Biochemist: The target is 7,8-dihydroneopterin aldolase from Legionellales, at a mostly helical site where hydrophobic side chains lie among charges and amides. How does a nanobody cover the greasy parts while satisfying the polar ones?

The target sequence: MDTLHIKALNVSTKIGVYAWEQRINQQLLIDISIETDISACEDDLSKTIDYAALCETVTHFVEANSFQLIETVANEVAQLIQQQFKVAQITVAVSKPHAVKNAGTIQVIVRR

The starting nanobody: EVQLVESGGGLVQAGGSLRLSCVASGITIEDRFMAWYRQPPGNERDWVATIHKDSTFYADSVKGRFTVSRDNAKNTLYLQMNSLEPEDTATYYCWDFRSKIWGQGTLVTVSS

The predicted pose of the binder on its target:
Amino acid sequence: MDTLHIKALNVSTKIGVYAWEQRINQQLLIDISIETDISACEDDLSKTIDYAALCETVTHFVEANSFQLIETVANEVAQLIQQQFKVAQITVAVSKPHAVKNAGTIQVIVRR
Amino acid sequence: EVQLVESGGGLVQAGGSLRLSCVASGITIEDRFMAWYRQPPGNERDWVATIHKDSTFYADSVKGRFTVSRDNAKNTLYLQMNSLEPEDTATYYCWDFRSKIWGQGTLVTVSS
Repeated sequence: MDTLHIKALNVSTKIGVYAWEQRINQQLLIDISIETDISACEDDLSKTIDYAALCETVTHFVEANSFQLIETVANEVAQLIQQQFKVAQITVAVSKPHAVKNAGTIQVIVRR
Repeated sequence: EVQLVESGGGLVQAGGSLRLSCVASGITIEDRFMAWYRQPPGNERDWVATIHKDSTFYADSVKGRFTVSRDNAKNTLYLQMNSLEPEDTATYYCWDFRSKIWGQGTLVTVSS
């Protein structure tokens, strides 16, 4: 089984448990991995995942909402993709750079 | 309390058109990430269309035939369905991802 990877999709949203975080936009990085069969696409977009539409949909969703926890972002993005693109197995990783002073990033990974 | 009420369904012959409405209360639909889904008899709920701000997205099976729109003054989401086919027979639901509320649905039956 082949894999479609979308790496480091950059989205801007209100994220965090503190009141000041809910007043500003912060960057999150989203990685999306979808198991698929690439050999069946026949160079035909209708027979494979439209990753441009997927990225645009996820970006619009995250930017239209506010969140306290990156766990919520990861879970809800996974739900959105499964529902709208009918994928069976998906991994979504959400990274919040600078969430902890002495960590480069904090990342939550959900597999559905 | 958030409520979504779908209407406009009915029996229509193949090739015909219907316009579905989803009246929202308890939320303002302006700029909201909202979608239409449908559940064919005996099957899972399938994504149909999504709208956020001025952006719209469609499942491949309905592209070019269905149009999602909204009227912010009436707080109402619409689905214009043209060139209907028997495969479009389903109960249609509107969905607000943020509140996680489904409406009760409106049945569309397309006869051959």

Structural biologist: All structures and outcomes here are computed predictions, unconfirmed by experiment. Numbering runs sequentially along each chain, without an antibody scheme, and all mutations are in the binder.

Biochemist: The starting design has no reliable pose, so no contacts to assign. Does binding rise after p.Phe33Val in CDR1 with p.His52Asn in CDR2?

Structural biologist: No, predicted binding falls. This mutant also lacks a reliable pose, so contacts cannot explain why.

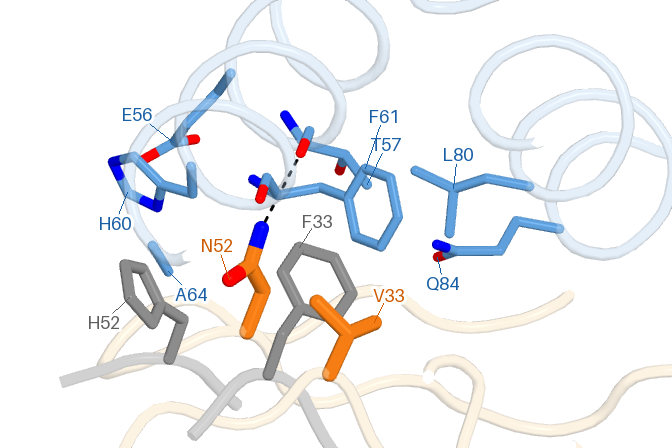
Mutations p.Phe33Val and p.His52Asn with target His60, Phe61 and Leu80; in close-ups, old side chains are gray, new ones orange and target residues blue. Each close-up shows one of several predicted models, with close polar atoms joined by dashes; a bond that most other predictions lack is treated as absent in the text.

Biochemist: Claim: p.His52Tyr with p.Phe57Met, both in CDR2, improves on that unplaced starting design. Agree or disagree?

Structural biologist: Agree, it is predicted to bind better and becomes the running best. A pose emerges, with Tyr52 against target His60 and Ala64, and Met57 along target Ala53, Glu56 and Thr57. A larger ring and a flexible thioether may fit this helix, but neither earns the credit alone.

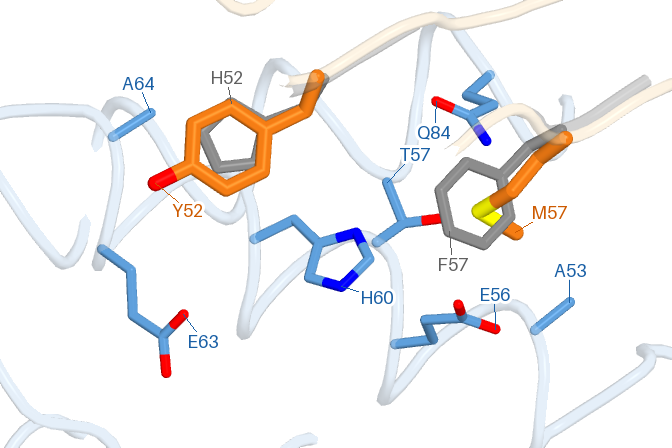
Mutations p.His52Tyr and p.Phe57Met with target Ala53, Glu56, Thr57, His60 and Ala64.

Biochemist: Tyr52 rests on target His60 and Ala64, while CDR3's Arg98 grazes target Asn65. Does p.Tyr52His with p.Arg98Glu improve or spoil binding?

Structural biologist: It spoils predicted binding badly, leaving no dependable pose. Histidine may cover the helix less well, though the charge reversal could also contribute.

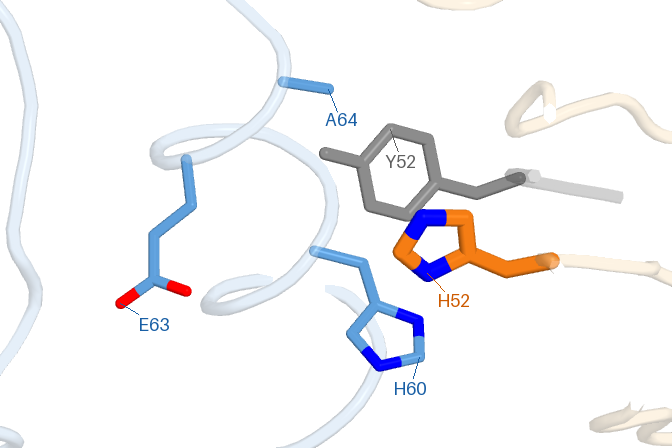
Mutation p.Tyr52His with target His60, Glu63 and Ala64.

Biochemist: Near that tyrosine, Ser55 brushes target Glu56 and His60. Does binding rise after p.Tyr52Glu with p.Ser55Thr?

Structural biologist: No, it falls steeply in the prediction, and placement becomes uncertain. Trading a ring for a carboxylate beside an acidic helix is plausibly costly, but threonine's share is unknown.

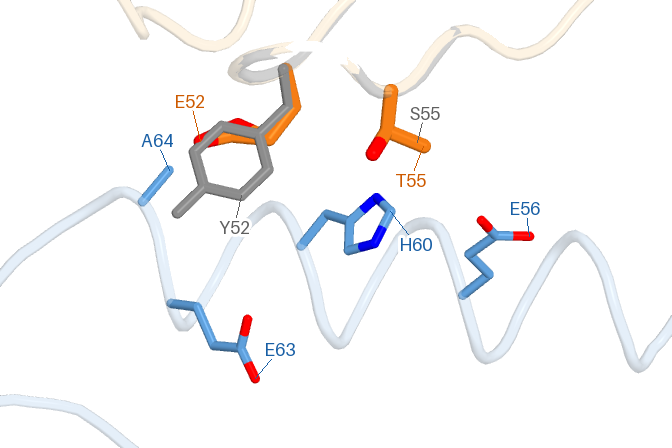
Mutations p.Tyr52Glu and p.Ser55Thr, laid onto the earlier pose, with target Glu56, His60 and Glu63.

Biochemist: Phe33 contacts target His60, Phe61 and Leu80, and CDR3's Phe97 shares the latter two. Claim: p.Phe33Leu with p.Phe97Trp binds better.

Structural biologist: Disagree; it is predicted to bind far worse, with no trustworthy pose. Leucine may underfill this hydrophobic patch, or tryptophan may crowd it.

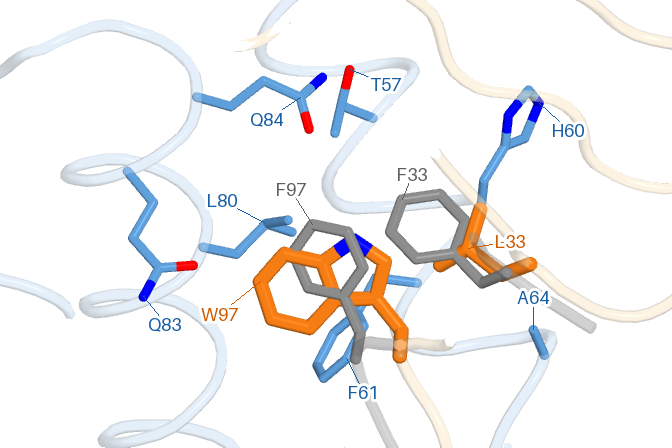
Mutations p.Phe33Leu and p.Phe97Trp with target His60, Phe61 and Leu80.

Biochemist: CDR3's Lys100 forms a salt bridge with target Glu76, and Tyr52 still covers target His60 and Ala64. Does p.Tyr52Asn with p.Lys100Ser help or hurt?

Structural biologist: It hurts modelled binding greatly, and the pose is no longer credible. Losing either the ring or the charge pair could be responsible.

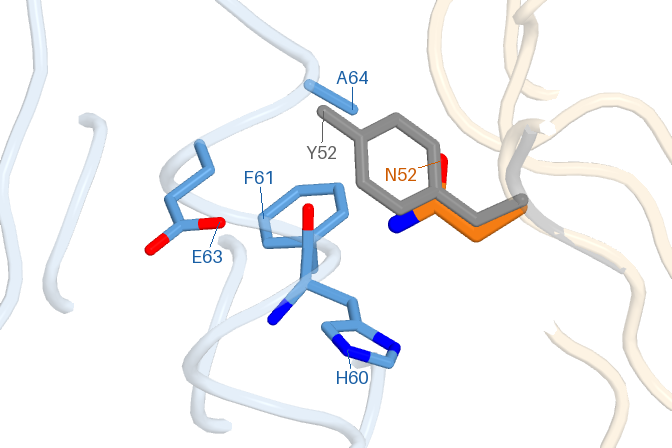
Mutation p.Tyr52Asn, laid onto the earlier pose, with target His60 and Ala64.

Biochemist: Determine whether binding rises after p.Phe33Met, replacing the ring against target His60, Phe61 and Leu80.

Structural biologist: No, predicted binding stays about flat, so Phe33 remains. Met33 keeps target His60 and Phe61 but loses Leu80, suggesting that a flexible hydrophobic chain can do much of the ring's job.

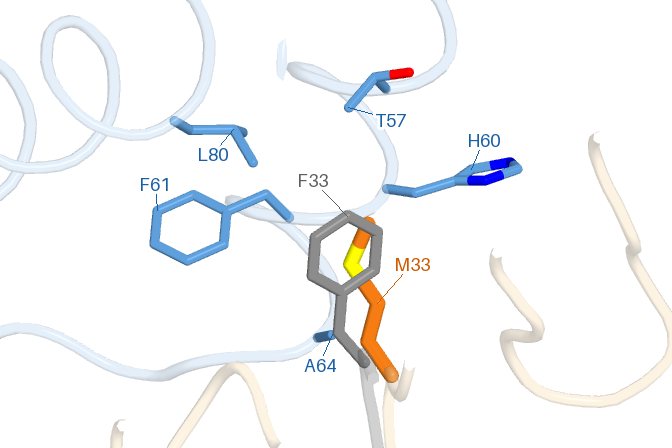
Mutation p.Phe33Met with target His60, Phe61 and Leu80.

Biochemist: Claim: p.Tyr52Arg, swapping the ring on target His60 and Ala64 for a cation, beats the running best.

Structural biologist: Disagree; it is predicted to be about equal, and Tyr52 stays. The pose shifts: Arg52 lies against target Phe61, Asn65 and Phe67, forms a salt bridge with Glu76 and hydrogen-bonds to the Ser66 backbone. These gains may offset losses elsewhere, including binder Phe33's contact with target His60.

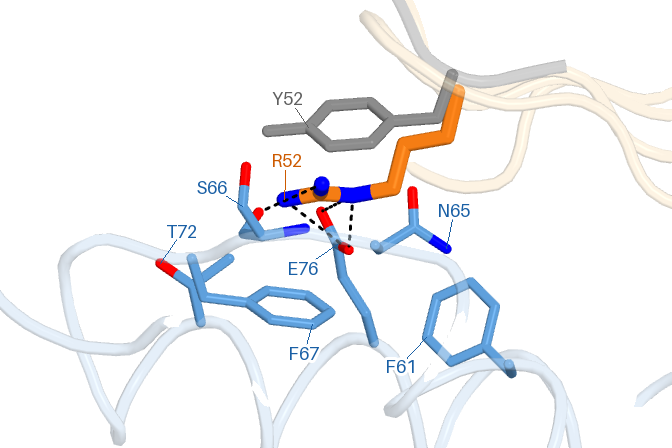
Mutation p.Tyr52Arg, the old binder laid onto the new pose, with target Phe61, Ser66 and Glu76.

Biochemist: Does p.Tyr52Asn alone, removing that same ring from target His60 and Ala64, improve or spoil binding?

Structural biologist: It severely spoils predicted binding, and no reliable pose survives even with Lys100 present. Asparagine is probably too short to mimic either tyrosine's packing or arginine's reach.

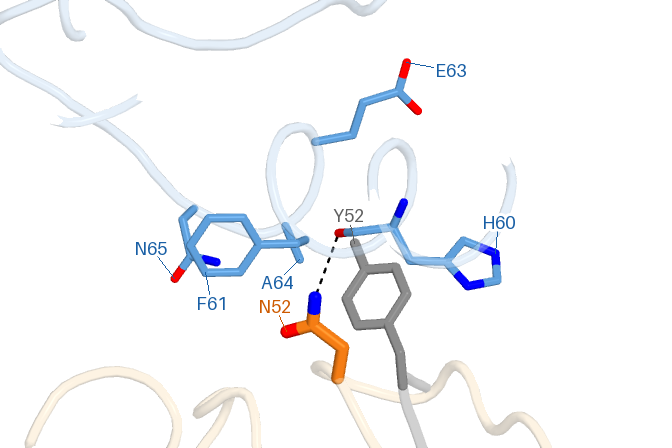
Mutation p.Tyr52Asn with target His60, Glu63 and Ala64.

Biochemist: Ile29 in CDR1 makes no consistent target contact. Does binding rise after p.Ile29Leu?

Structural biologist: Yes, predicted binding rises, making this the running best. Leu29 has no steady contact either, although Phe97 gains one with target Gln79. An indirect effect on loop shape is possible, but the contacts do not settle it.

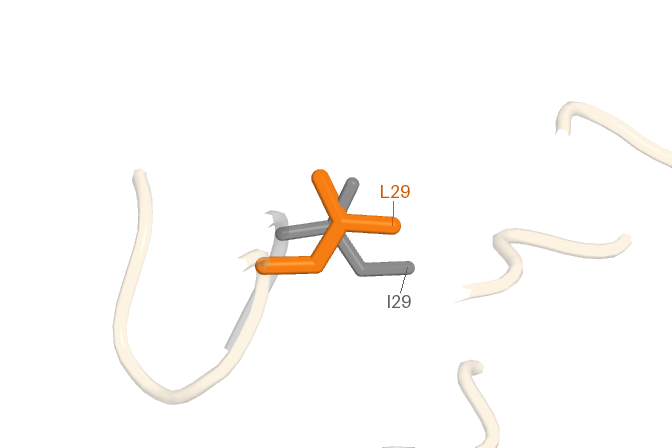
Mutation p.Ile29Leu, with no target residue close enough to draw.

Biochemist: Phe97 now touches target Phe61, Glu76, Gln79, Leu80 and Gln83. Claim: p.Phe97Gly makes a better binder.

Structural biologist: Agree, it is predicted to bind far better and is carried forward. Gly97 only skims target Phe61 and Asn65. However, binder Trp95 now reaches target Leu80, and Lys100 settles against target Phe61 and Glu76, giving up a hydrogen bond to Gln79. Despite its contacts, the ring apparently kept its neighbors from fitting closely.

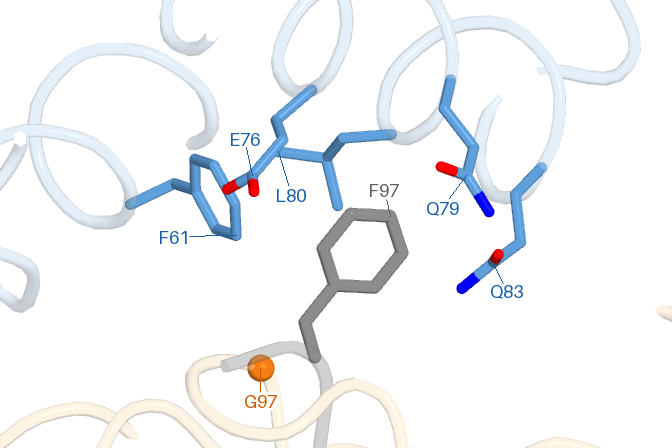
Mutation p.Phe97Gly with target Phe61, Glu76, Gln79, Leu80 and Gln83.

Biochemist: With Gly97 scarcely meeting target Phe61 and Asn65, does p.Gly97His help or hurt?

Structural biologist: It hurts computed binding sharply, leaving the pose unresolved. Restoring a ring probably restores the crowding.

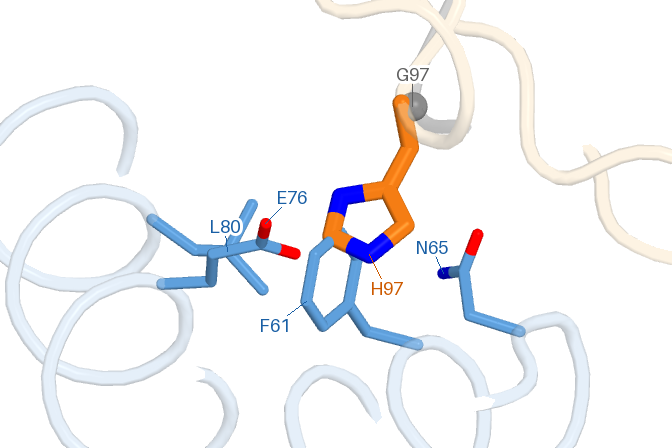
Mutation p.Gly97His, laid onto the earlier pose, with target Phe61, Asn65 and Leu80.

Biochemist: Beside that glycine, Arg98 now leans on target Asn65. Does binding rise after p.Gly97Tyr with p.Arg98Asn?

Structural biologist: No, predicted binding falls a long way. Tyr97 contacts target Phe61 and Leu80 and hydrogen-bonds to Gln84, while Asn98 hydrogen-bonds to target Asn65. Yet Trp95 and Lys100 lose their recently gained packing, which fits obstruction at position 97 without ruling out harm from Asn98.

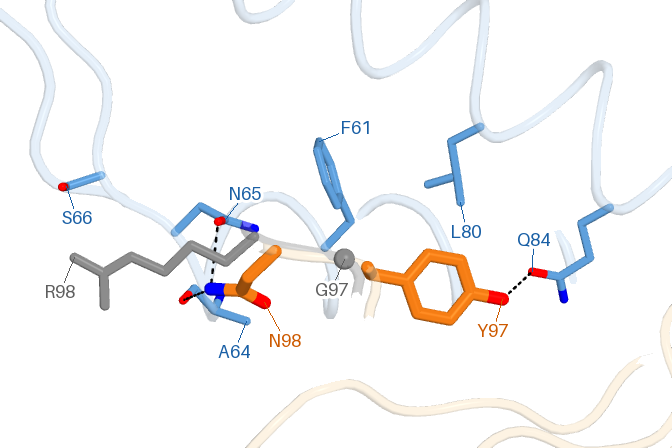
Mutations p.Gly97Tyr and p.Arg98Asn with target Phe61, Asn65, Leu80 and Gln84.

Biochemist: CDR2's Asp54 has no lasting target contact, and Arg98 still meets target Asn65. Claim: p.Asp54Ser with p.Arg98Thr binds better.

Structural biologist: Agree, modelled binding improves, and both join the running best. Thr98 touches target Asn65 and hydrogen-bonds to it, while Ser54 finds no steady partner. That bond may help, as may removing a negative charge from the loop facing the acidic helix.

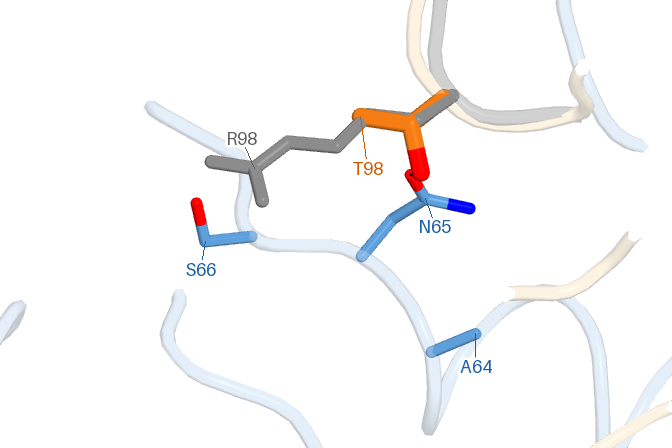
Mutation p.Arg98Thr with target Ala64, Asn65 and Ser66.

Biochemist: Tyr52 now sits against target His60, Glu63 and Ala64. Does p.Tyr52Phe improve or spoil binding?

Structural biologist: It spoils predicted binding heavily. The pose shifts, putting Phe52 on target Phe61, Glu76 and Leu80, and framework Glu44 and Arg45 lose their bonds to target Lys86. The hydroxyl has no assigned hydrogen bond, but its polarity may keep the ring from drifting to the greasier patch.

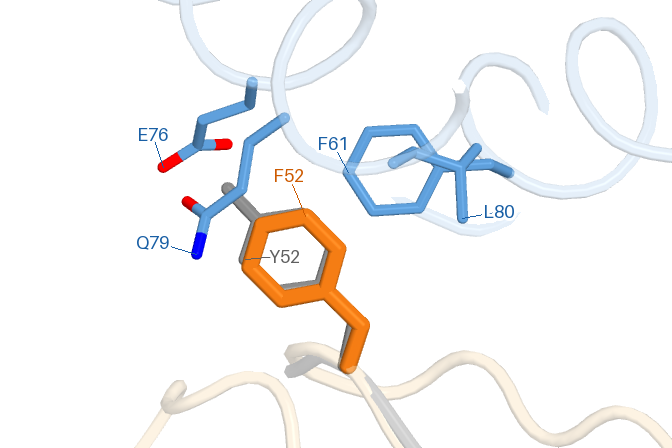
Mutation p.Tyr52Phe, the old binder laid onto the new pose, with target Phe61, Glu76 and Leu80.

Biochemist: Thr98 bonds to target Asn65, while Lys100 lies on target Phe61 and pairs with Glu76. Does binding rise after p.Thr98Ser with p.Lys100Ile?

Structural biologist: No, predicted binding drops sharply, with no convincing pose. Isoleucine cannot form the salt bridge, a likely cost, though threonine's methyl group may matter too.

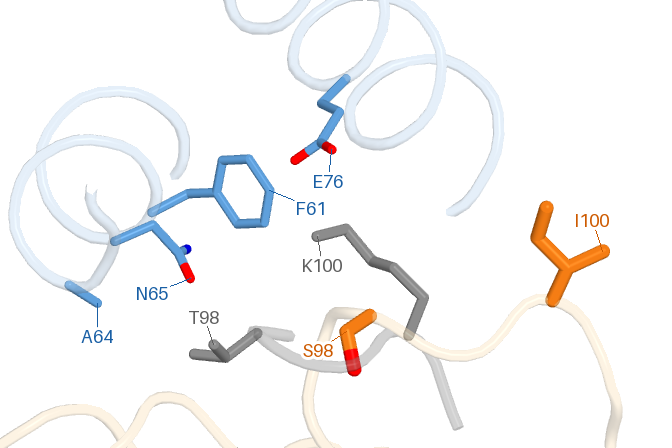
Mutations p.Thr98Ser and p.Lys100Ile, laid onto the earlier pose, with target Phe61, Asn65 and Glu76.

Biochemist: Which design is best overall?

Structural biologist: The one carrying p.Ile29Leu, p.His52Tyr, p.Asp54Ser, p.Phe57Met, p.Phe97Gly and p.Arg98Thr. It has a confidently modelled interface and is predicted to bind far better than the start.

Its sequence: EVQLVESGGGLVQAGGSLRLSCVASGITLEDRFMAWYRQPPGNERDWVATIYKSSTMYADSVKGRFTVSRDNAKNTLYLQMNSLEPEDTATYYCWDGTSKIWGQGTLVTVSS

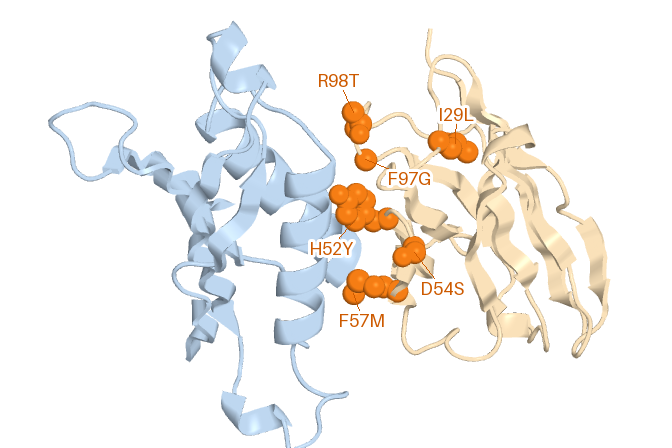
The final complex, target pale blue and binder pale orange, with side chains that differ from the start as orange spheres.

Biochemist: What does this target want from a binder?

Structural biologist: The predictions favor hydrophobic cover for target Phe61 and Leu80, supplied by Phe33 and Trp95, with methionine tolerated at 33. They favor Tyr52 against target His60, Glu63 and Ala64, glycine at 97 to leave room, and leucine at 29.

Around that core, the favored design pairs binder Lys100 with target Glu76, Thr98 with target Asn65, and Ser55 and Met57 with target Glu56, though their individual contributions are not isolated. Its framework puts aromatic Tyr37 and Trp102 on target Gln83, Trp47 on target Gln84, and acidic Glu44 and Asp46 beside target Lys86.

The predictions argue against rings at 97, short polar residues or phenylalanine at 52 and, less certainly, losing the positive charge at 100.